# A helical minibinder against an LPD16 domain-containing protein

The starting design was a 67-residue minibinder that laid two helices against an LPD16 domain-containing protein from an uncultured Oscillibacter species.

Target sequence, possibly a single domain of the protein: AEQAAWKIGWNAYLAVECGAGHWDYHLYDEKFNETKSGELEVVGCSINEVRDMVLFENKLERRSMTPTDHGMLMEKAAMREQEAQAEKRESVLGQLSALKSGQKDKPSPAPEKKHREESR

Starting binder: SRELEELLEFIARLVRERIASNKGELSDEEIVERFAQRLRHLGKTQGFNFSEEEAKDRVRAIMRAIQ

Folding the sequences together gives this model.
């Protein structure tokens, strides 16, 4: 299947893939968090035309664009997603541990971290 | 409308690039049909609703201006 990727300026990446009857795209920030995704149902586009339509639709400028490896971008994005899920799981476990040990609640020192209210 | 001008200029660039790389693969009418579809797609996301014939006429005008 036809696919390609680009670094857009210093702070974004674009991945494009040909699917069944449509094109898929993904935009990422410089840390490989997905910032947007979408589809284009267009007939007879080259992959560069799809790229340019995605850039136009998202108000991104073409002039600072450099080709990059689609597979490596997708691997980095997948690794980042796994890290984000792990961070979420650790946060839930920490909240549960804090609830168990502080069923009479935790102190309010100057934080090494922080609190909104109800925290917090 | 500046947004319409930008859209039409963008489409014209895509048409010009396709004509430059088109090695006889597509007829002029096939180019018109495909780029009218792209104009309608992008126009809709920006609030411009071209009919099929309006979009084709715009692409035909672009092709005449290029040639």
């Amino acid at each position: 299947a036809e696919q390609a990727a680009w670094k857009i300026g210093w702070n974004a990446y674009l991945a494009v893939e040909c699917g069944a009857g449509h094109w898929d795209y993904h935009l990422y920030d410089e840390k490989f968090n997905e910032t947007k995704s979408g589809e284009l149902e267009v007939v007879g586009c080259s992959i560069n035309e799809v790229r340019d339509m995605v850039l136009f639709e998202n108000k991104l400028e073409r002039r600072s664009m450099t080709p990059t490896d689609h597979g490596m971008l997708m691997e980095k994005a997948a690794m980042r997603e796994q890290e984000a899920q792990a961070e979420k799981r650790e946060s839930v476990l920490g909240q549960l541990s804090a609830l168990k040990s502080g069923q009479k609640d935790k102190p309010s020192p100057a934080p090494e971290k922080k609190h909104r209210e109800e925290s917090r | 409308s500046r947004e319409l001008e930008e859209l039409l200029e963008f489409i014209a660039r895509l048409v010009r690039e396709r004509i430059a790389s088109n090695k006889g693969e597509l007829s002029d009418e096939e180019i018109v049909e495909r780029f009218a579809q792209r104009l309608r797609h992008l126009g809709k996301t920006q609030g411009f609703n071209f009919s099929e014939e309006e979009a084709k006429d715009r692409v035909r005008a672009i092709m005449r201006a290029i040639q």

All structures here were predicted, and every effect on binding was computed from the modelled interface rather than measured.

The binder covered a target helix and the loop preceding it. Binder residues Leu7, Phe10, His41, Leu42 and Gln46 gathered around a hydrophobic patch formed by target Met53 and Phe56. Binder Arg18, Arg34, Gln37 and Arg38 hydrogen-bonded to the loop backbone at target Val43 and Gly44. Salt bridges joined binder Arg18 and Arg38 to target Glu49, and binder Glu17 to target Arg62. Each substitution was made in the working design, meaning the best one up to that point.

## The target loop and the hydrophobic patch

The first design carried R18T, and its predicted binding was weaker. From the binder's first helix, Arg18 had reached both the backbone of target Gly44 and the carboxylate of Glu49. Threonine only grazed Glu49, and binder Arg34 also stopped packing against Gly44. A short, neutral side chain probably could not replace the arginine's reach and charge, and Arg18 stayed.

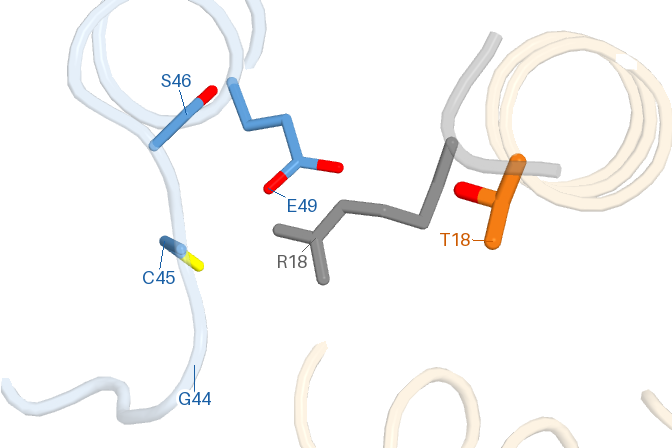
R18T beside target Gly44, Cys45, Ser46 and Glu49, with the old side chain in gray, the new one in orange and target residues in blue. Throughout, dashed lines are the polar contacts of just the one model drawn; the text goes by what most predictions agree on, which may be fewer bonds.

L7I, also in the first helix, left predicted affinity about the same. Isoleucine rested against target Phe56 as leucine had, a reasonable result for aliphatic side chains of equal volume. The working design kept leucine.

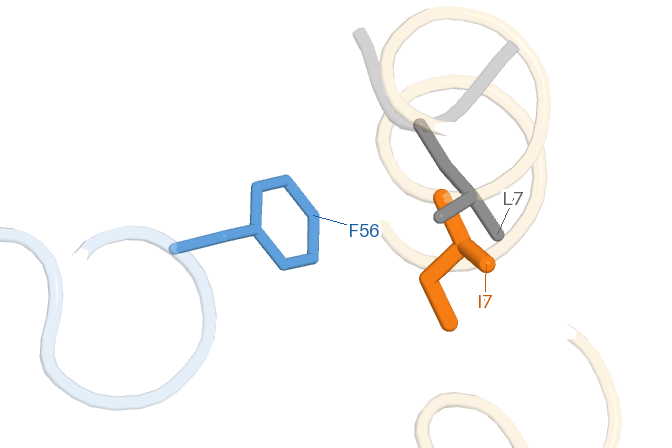
L7I next to target Phe56.

I31L was predicted to boost binding, and it entered the working design. Neither residue at this second-helix position made a lasting contact with the target. Elsewhere, binder Gln37 gained a hydrogen bond to the backbone of target Glu41, and binder Thr45 settled against target Glu57. The effect was presumably indirect, perhaps through the way the helix was seated.

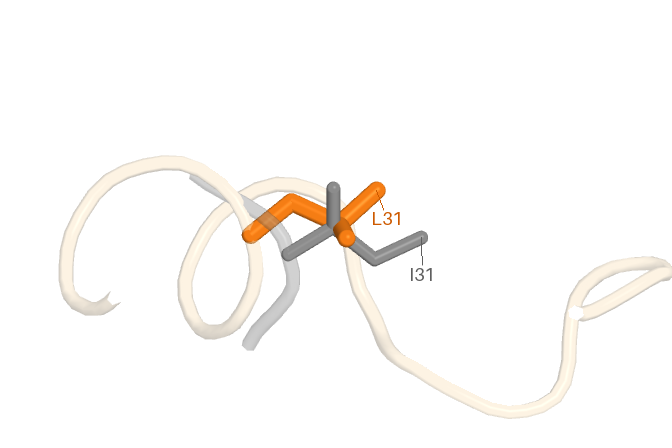
I31L, with no target residue near enough to be drawn.

With L7Y, predicted affinity decreased sharply, and the design was set aside. Tyrosine still met target Phe56, and binder Leu42 and Gln46 picked up contacts with target Glu57 and Phe56, respectively. However, binder Gln37 lost its hold on target Val42 and Val43, including the backbone hydrogen bond to the latter. The bulky ring may have tilted the binder away from the loop.

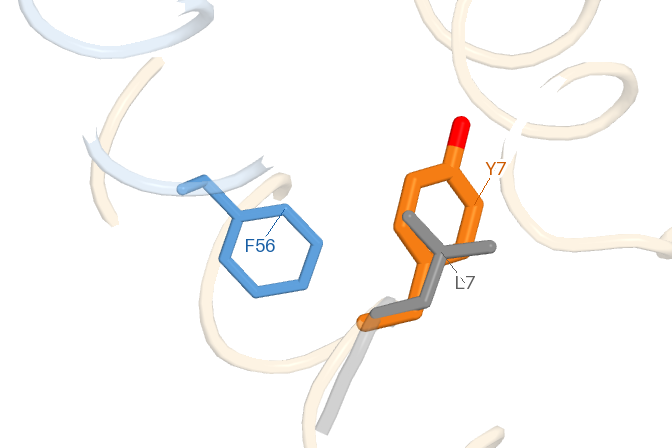
L7Y next to target Phe56.

R34V, in the second helix, made no appreciable difference to predicted binding and was not kept. The arginine had lain against target Gly44 and bonded to its backbone, whereas valine merely brushed Val43. Binder Gln37 also lost its packing on Val43, and binder Arg38 its hydrogen bond there, so these particular loop contacts appeared dispensable.

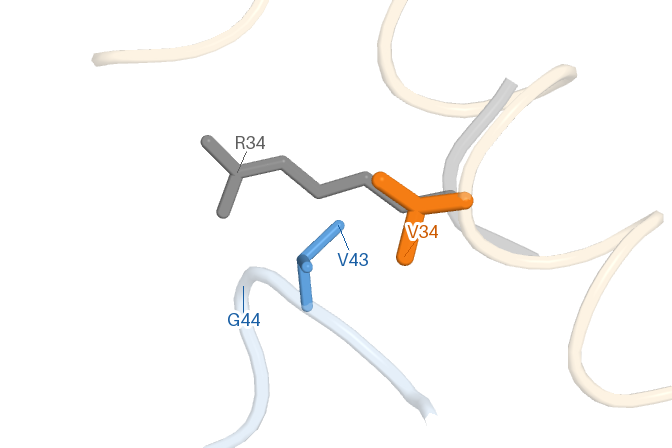
R34V beside target Val43 and Gly44.

Q46M increased predicted affinity and was carried forward. In the working design, binder Gln46 had only skimmed target Phe56 and Lys59, while methionine packed properly against Phe56. A flexible, nonpolar side chain is likely a better partner for that aromatic ring than an amide that prefers to stay hydrated.

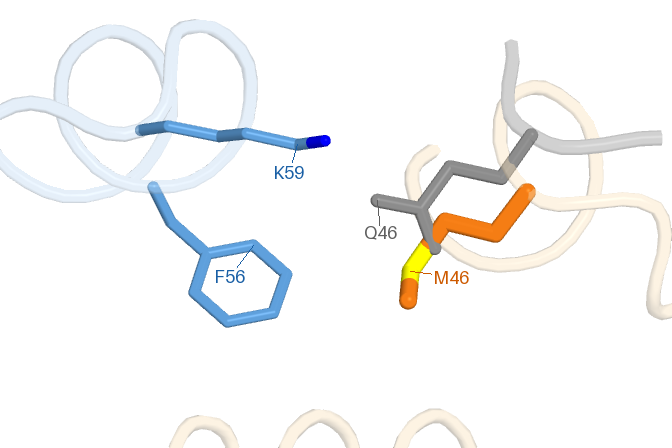
Q46M with target Phe56 and Lys59.

## Along the target helix

The design with F35V had much weaker predicted binding and was dropped. Binder Phe35 had made only glancing contact with target Glu49, and valine made no stable contact at all. The hydrogen bond from binder Gln37 to target Glu41 also disappeared. These small changes hardly explain so large a loss, and the ring may instead have been supporting the binder's own helix packing.

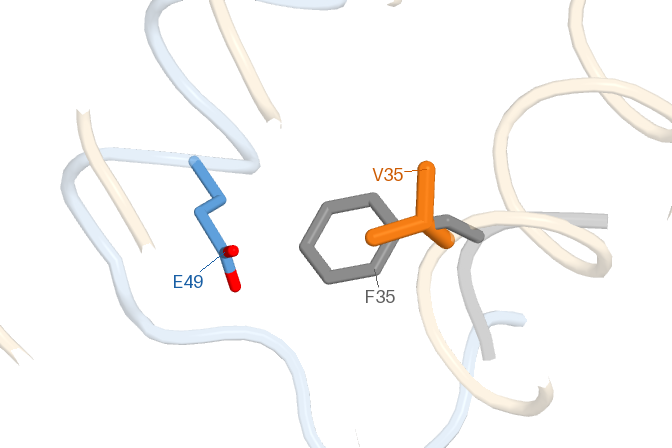
F35V near target Glu49.

R38T left predicted binding essentially unchanged. Binder Arg38 had bonded to the backbone of target Val43 and Gly44, lain across Cys45 and Met53, and paired with Glu49. Threonine retained only the Met53 contact. Binder His41 shifted from target Met53 to Val42, and binder Gln37 lost its bond to target Glu41. The arginine stayed, although its polar network seemed to bring little net benefit.

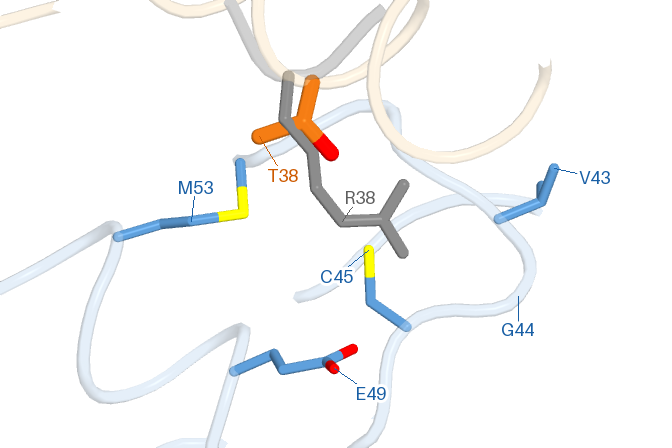
R38T among target Val43, Gly44, Cys45, Glu49 and Met53.

L7V was predicted to diminish binding greatly, so leucine remained. Valine still touched target Phe56, but binder Arg38 lost its bond to target Val43, and binder His41 exchanged packing on target Met53 for a hydrogen bond to Glu57. Every residue tried at position 7 reached Phe56, so that contact could not explain the differences. Size seems the better guide, since isoleucine was tolerated while smaller valine and larger tyrosine were not.

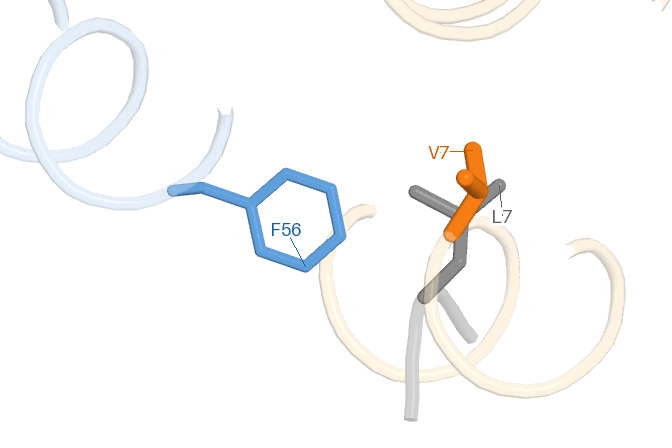
L7V next to target Phe56.

## The charged borders of the patch

E17Y, in the first helix, made predicted binding far weaker and was discarded. Binder Glu17 had formed a salt bridge with target Arg62, despite lying near the like charge of target Asp52. With tyrosine the binder could not be placed reliably on the target, leaving no new contacts to interpret.

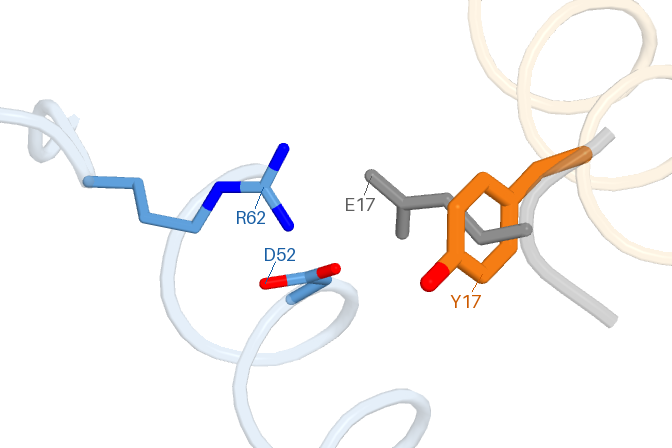
E17Y with target Asp52 and Arg62.

With E17Q, predicted affinity decreased, and glutamate was retained. Glutamine has nearly the same shape but no charge; it lost the bridge to target Arg62 and made only marginal contact with Asp52. This suggests that attraction to Arg62 outweighed any repulsion from Asp52.

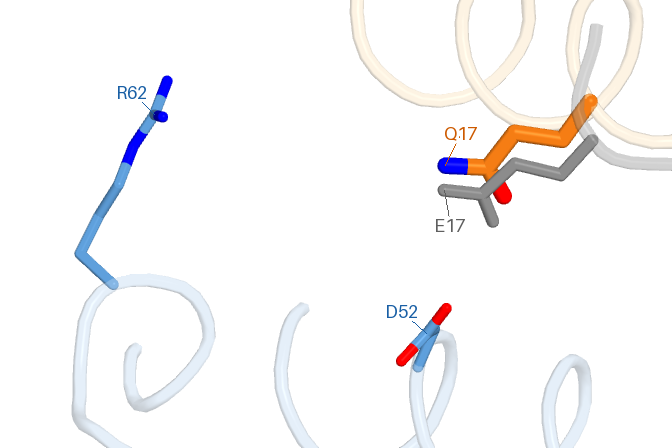
E17Q with target Asp52 and Arg62.

L42S gave stronger predicted binding and joined the working design. The second-helix leucine had rested on target Met53 and Phe56. Serine gave up Met53, sat against Phe56 and Glu57, and hydrogen-bonded to Glu57. Its binder neighbour His41 also gained a bond to Glu57, along with contact to target Val42. A small hydroxyl side chain may suit this boundary between nonpolar and acidic surface, while leaving the histidine room to settle.

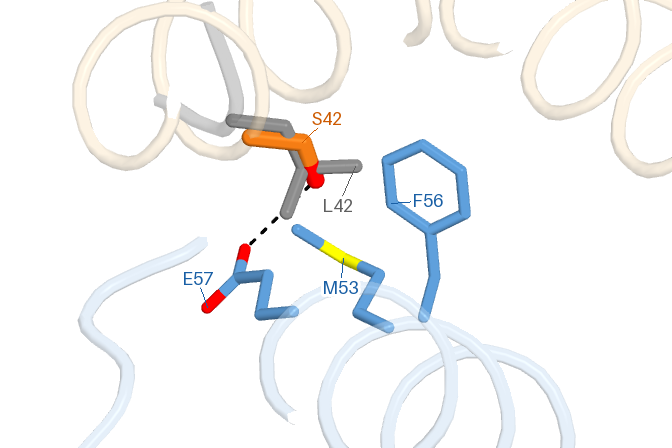
L42S against target Met53, Phe56 and Glu57.

After F35Y, predicted affinity stayed roughly level, and the substitution was not adopted. Tyrosine packed against target Glu49 and hydrogen-bonded to it, but binder Arg18 lost its links to both Glu49 and Gly44, so the gain may have been cancelled. Set beside the valine result, this pointed to the large aromatic ring as the important feature at binder position 35.

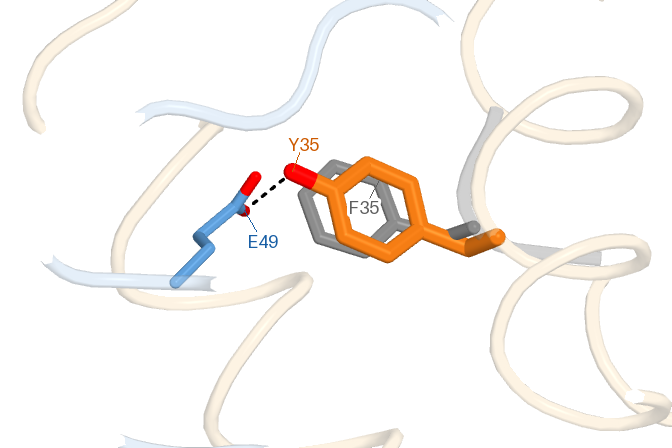
F35Y near target Glu49.

E17I decreased predicted affinity steeply and was rejected. As with tyrosine, no trustworthy binding arrangement emerged. All the replacements for binder Glu17 removed the charge facing target Arg62 and all fared worse, with polar glutamine, the closest mimic, costing least.

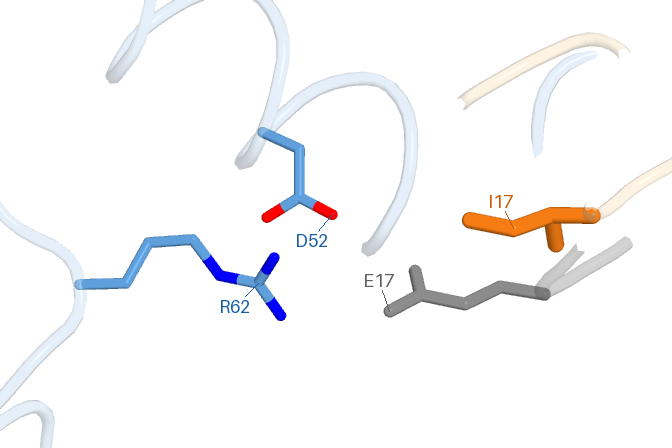
E17I with target Asp52 and Arg62.

## Where the target loop meets the helix

R38K had little effect on predicted binding and was not taken up. Lysine preserved the salt bridge to target Glu49 and lay along Cys45, Glu49 and Met53, but lacked the backbone bonds to Val43 and Gly44. As with threonine, those bonds appeared unnecessary.

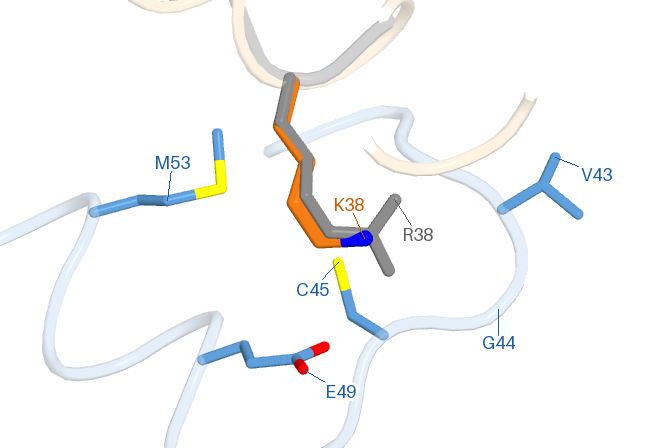
R38K among target Val43, Gly44, Cys45, Glu49 and Met53.

R38P was predicted to boost binding and became part of the working design. Proline shed the arginine's polar interactions and nestled against target Val42, Cys45 and Met53. Binder Leu14 gained contact with target Glu49, while binder Leu7 left target Phe56 and binder His41 left target Val42. Proline usually strains a helix, but here its compact ring may have fitted the nonpolar surface especially well. Arginine, lysine and threonine had all reached Met53, yet only proline also packed against Val42.

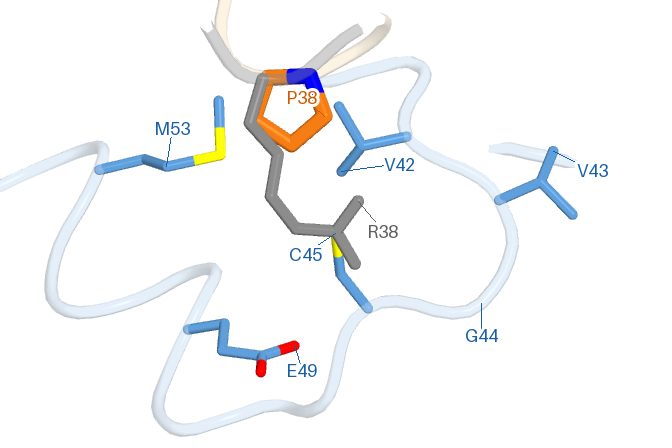
R38P among target Val42, Val43, Gly44, Cys45, Glu49 and Met53.

## Around the target's Phe56

With M46L, predicted binding was about as strong as before, and methionine stayed. Leucine covered target Phe56 as methionine had, and binder Leu7 regained contact with that ring. Position 46 seemed to accept either nonpolar side chain.

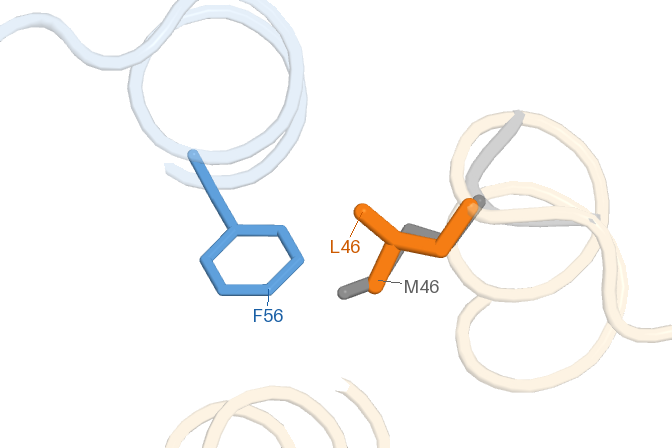
M46L next to target Phe56.

F10L led to weaker predicted binding and was not carried forward. From the first helix, Phe10 had spanned target Asp52, Met53 and Phe56, whereas leucine reached only Phe56. Binder Glu6 and Leu7 gained contact with Phe56, and binder Arg13 with target Arg62. However, binder Pro38 came away from target Cys45, and binder Ser42 lost its packing on Phe56 and Glu57. The broad phenyl ring probably helped seat both helices on the patch.

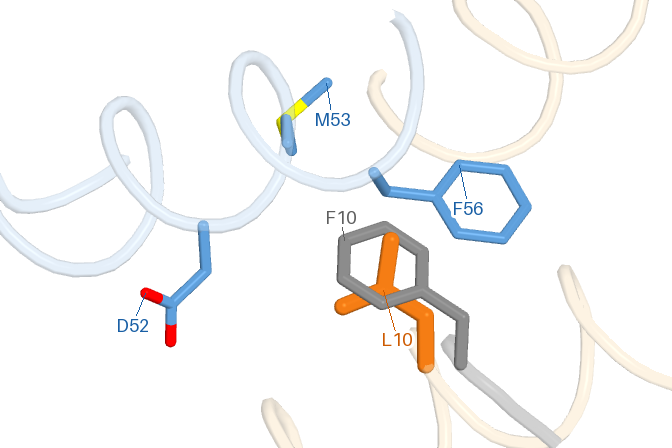
F10L against target Asp52, Met53 and Phe56.

## The interface as a whole

The best design was I31L+R38P+L42S+Q46M, with a confidently modelled interface and far stronger predicted binding than the starting design. All of its substitutions lay in the second helix.

Final binder: SRELEELLEFIARLVRERIASNKGELSDEELVERFAQPLRHSGKTMGFNFSEEEAKDRVRAIMRAIQ

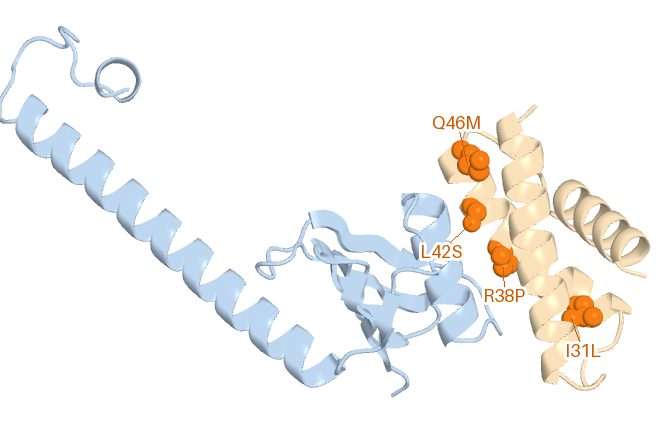
The final complex, with the target in pale blue, the binder in pale orange and side chains that differ from the start as orange spheres.

Against this target, the predictions favored well-fitted nonpolar cover from Val42 and Cys45 across to Met53 and Phe56. On the binder, that meant phenylalanine at 10, compact proline at 38, and methionine or leucine at 46. Around this patch they favored specific polar partners: binder Glu17 for target Arg62, binder Arg18 for target Glu49 and the Gly44 backbone, and a small serine at 42 for target Glu57. Binder Gln37 and His41 also hydrogen-bonded to the target, though neither was varied.

Binder positions with little or no direct contact in the final model mattered too, with preferences for leucine at 31, an aromatic ring at 35 and a leucine-sized side chain at 7. The arginine bonds from 34 and 38 to the target loop appeared expendable. The predictions argued against removing the charge at 17, trading Arg18 for a short neutral residue, replacing the rings at 10 or 35 with smaller aliphatic groups, and making position 7 either smaller or much bulkier.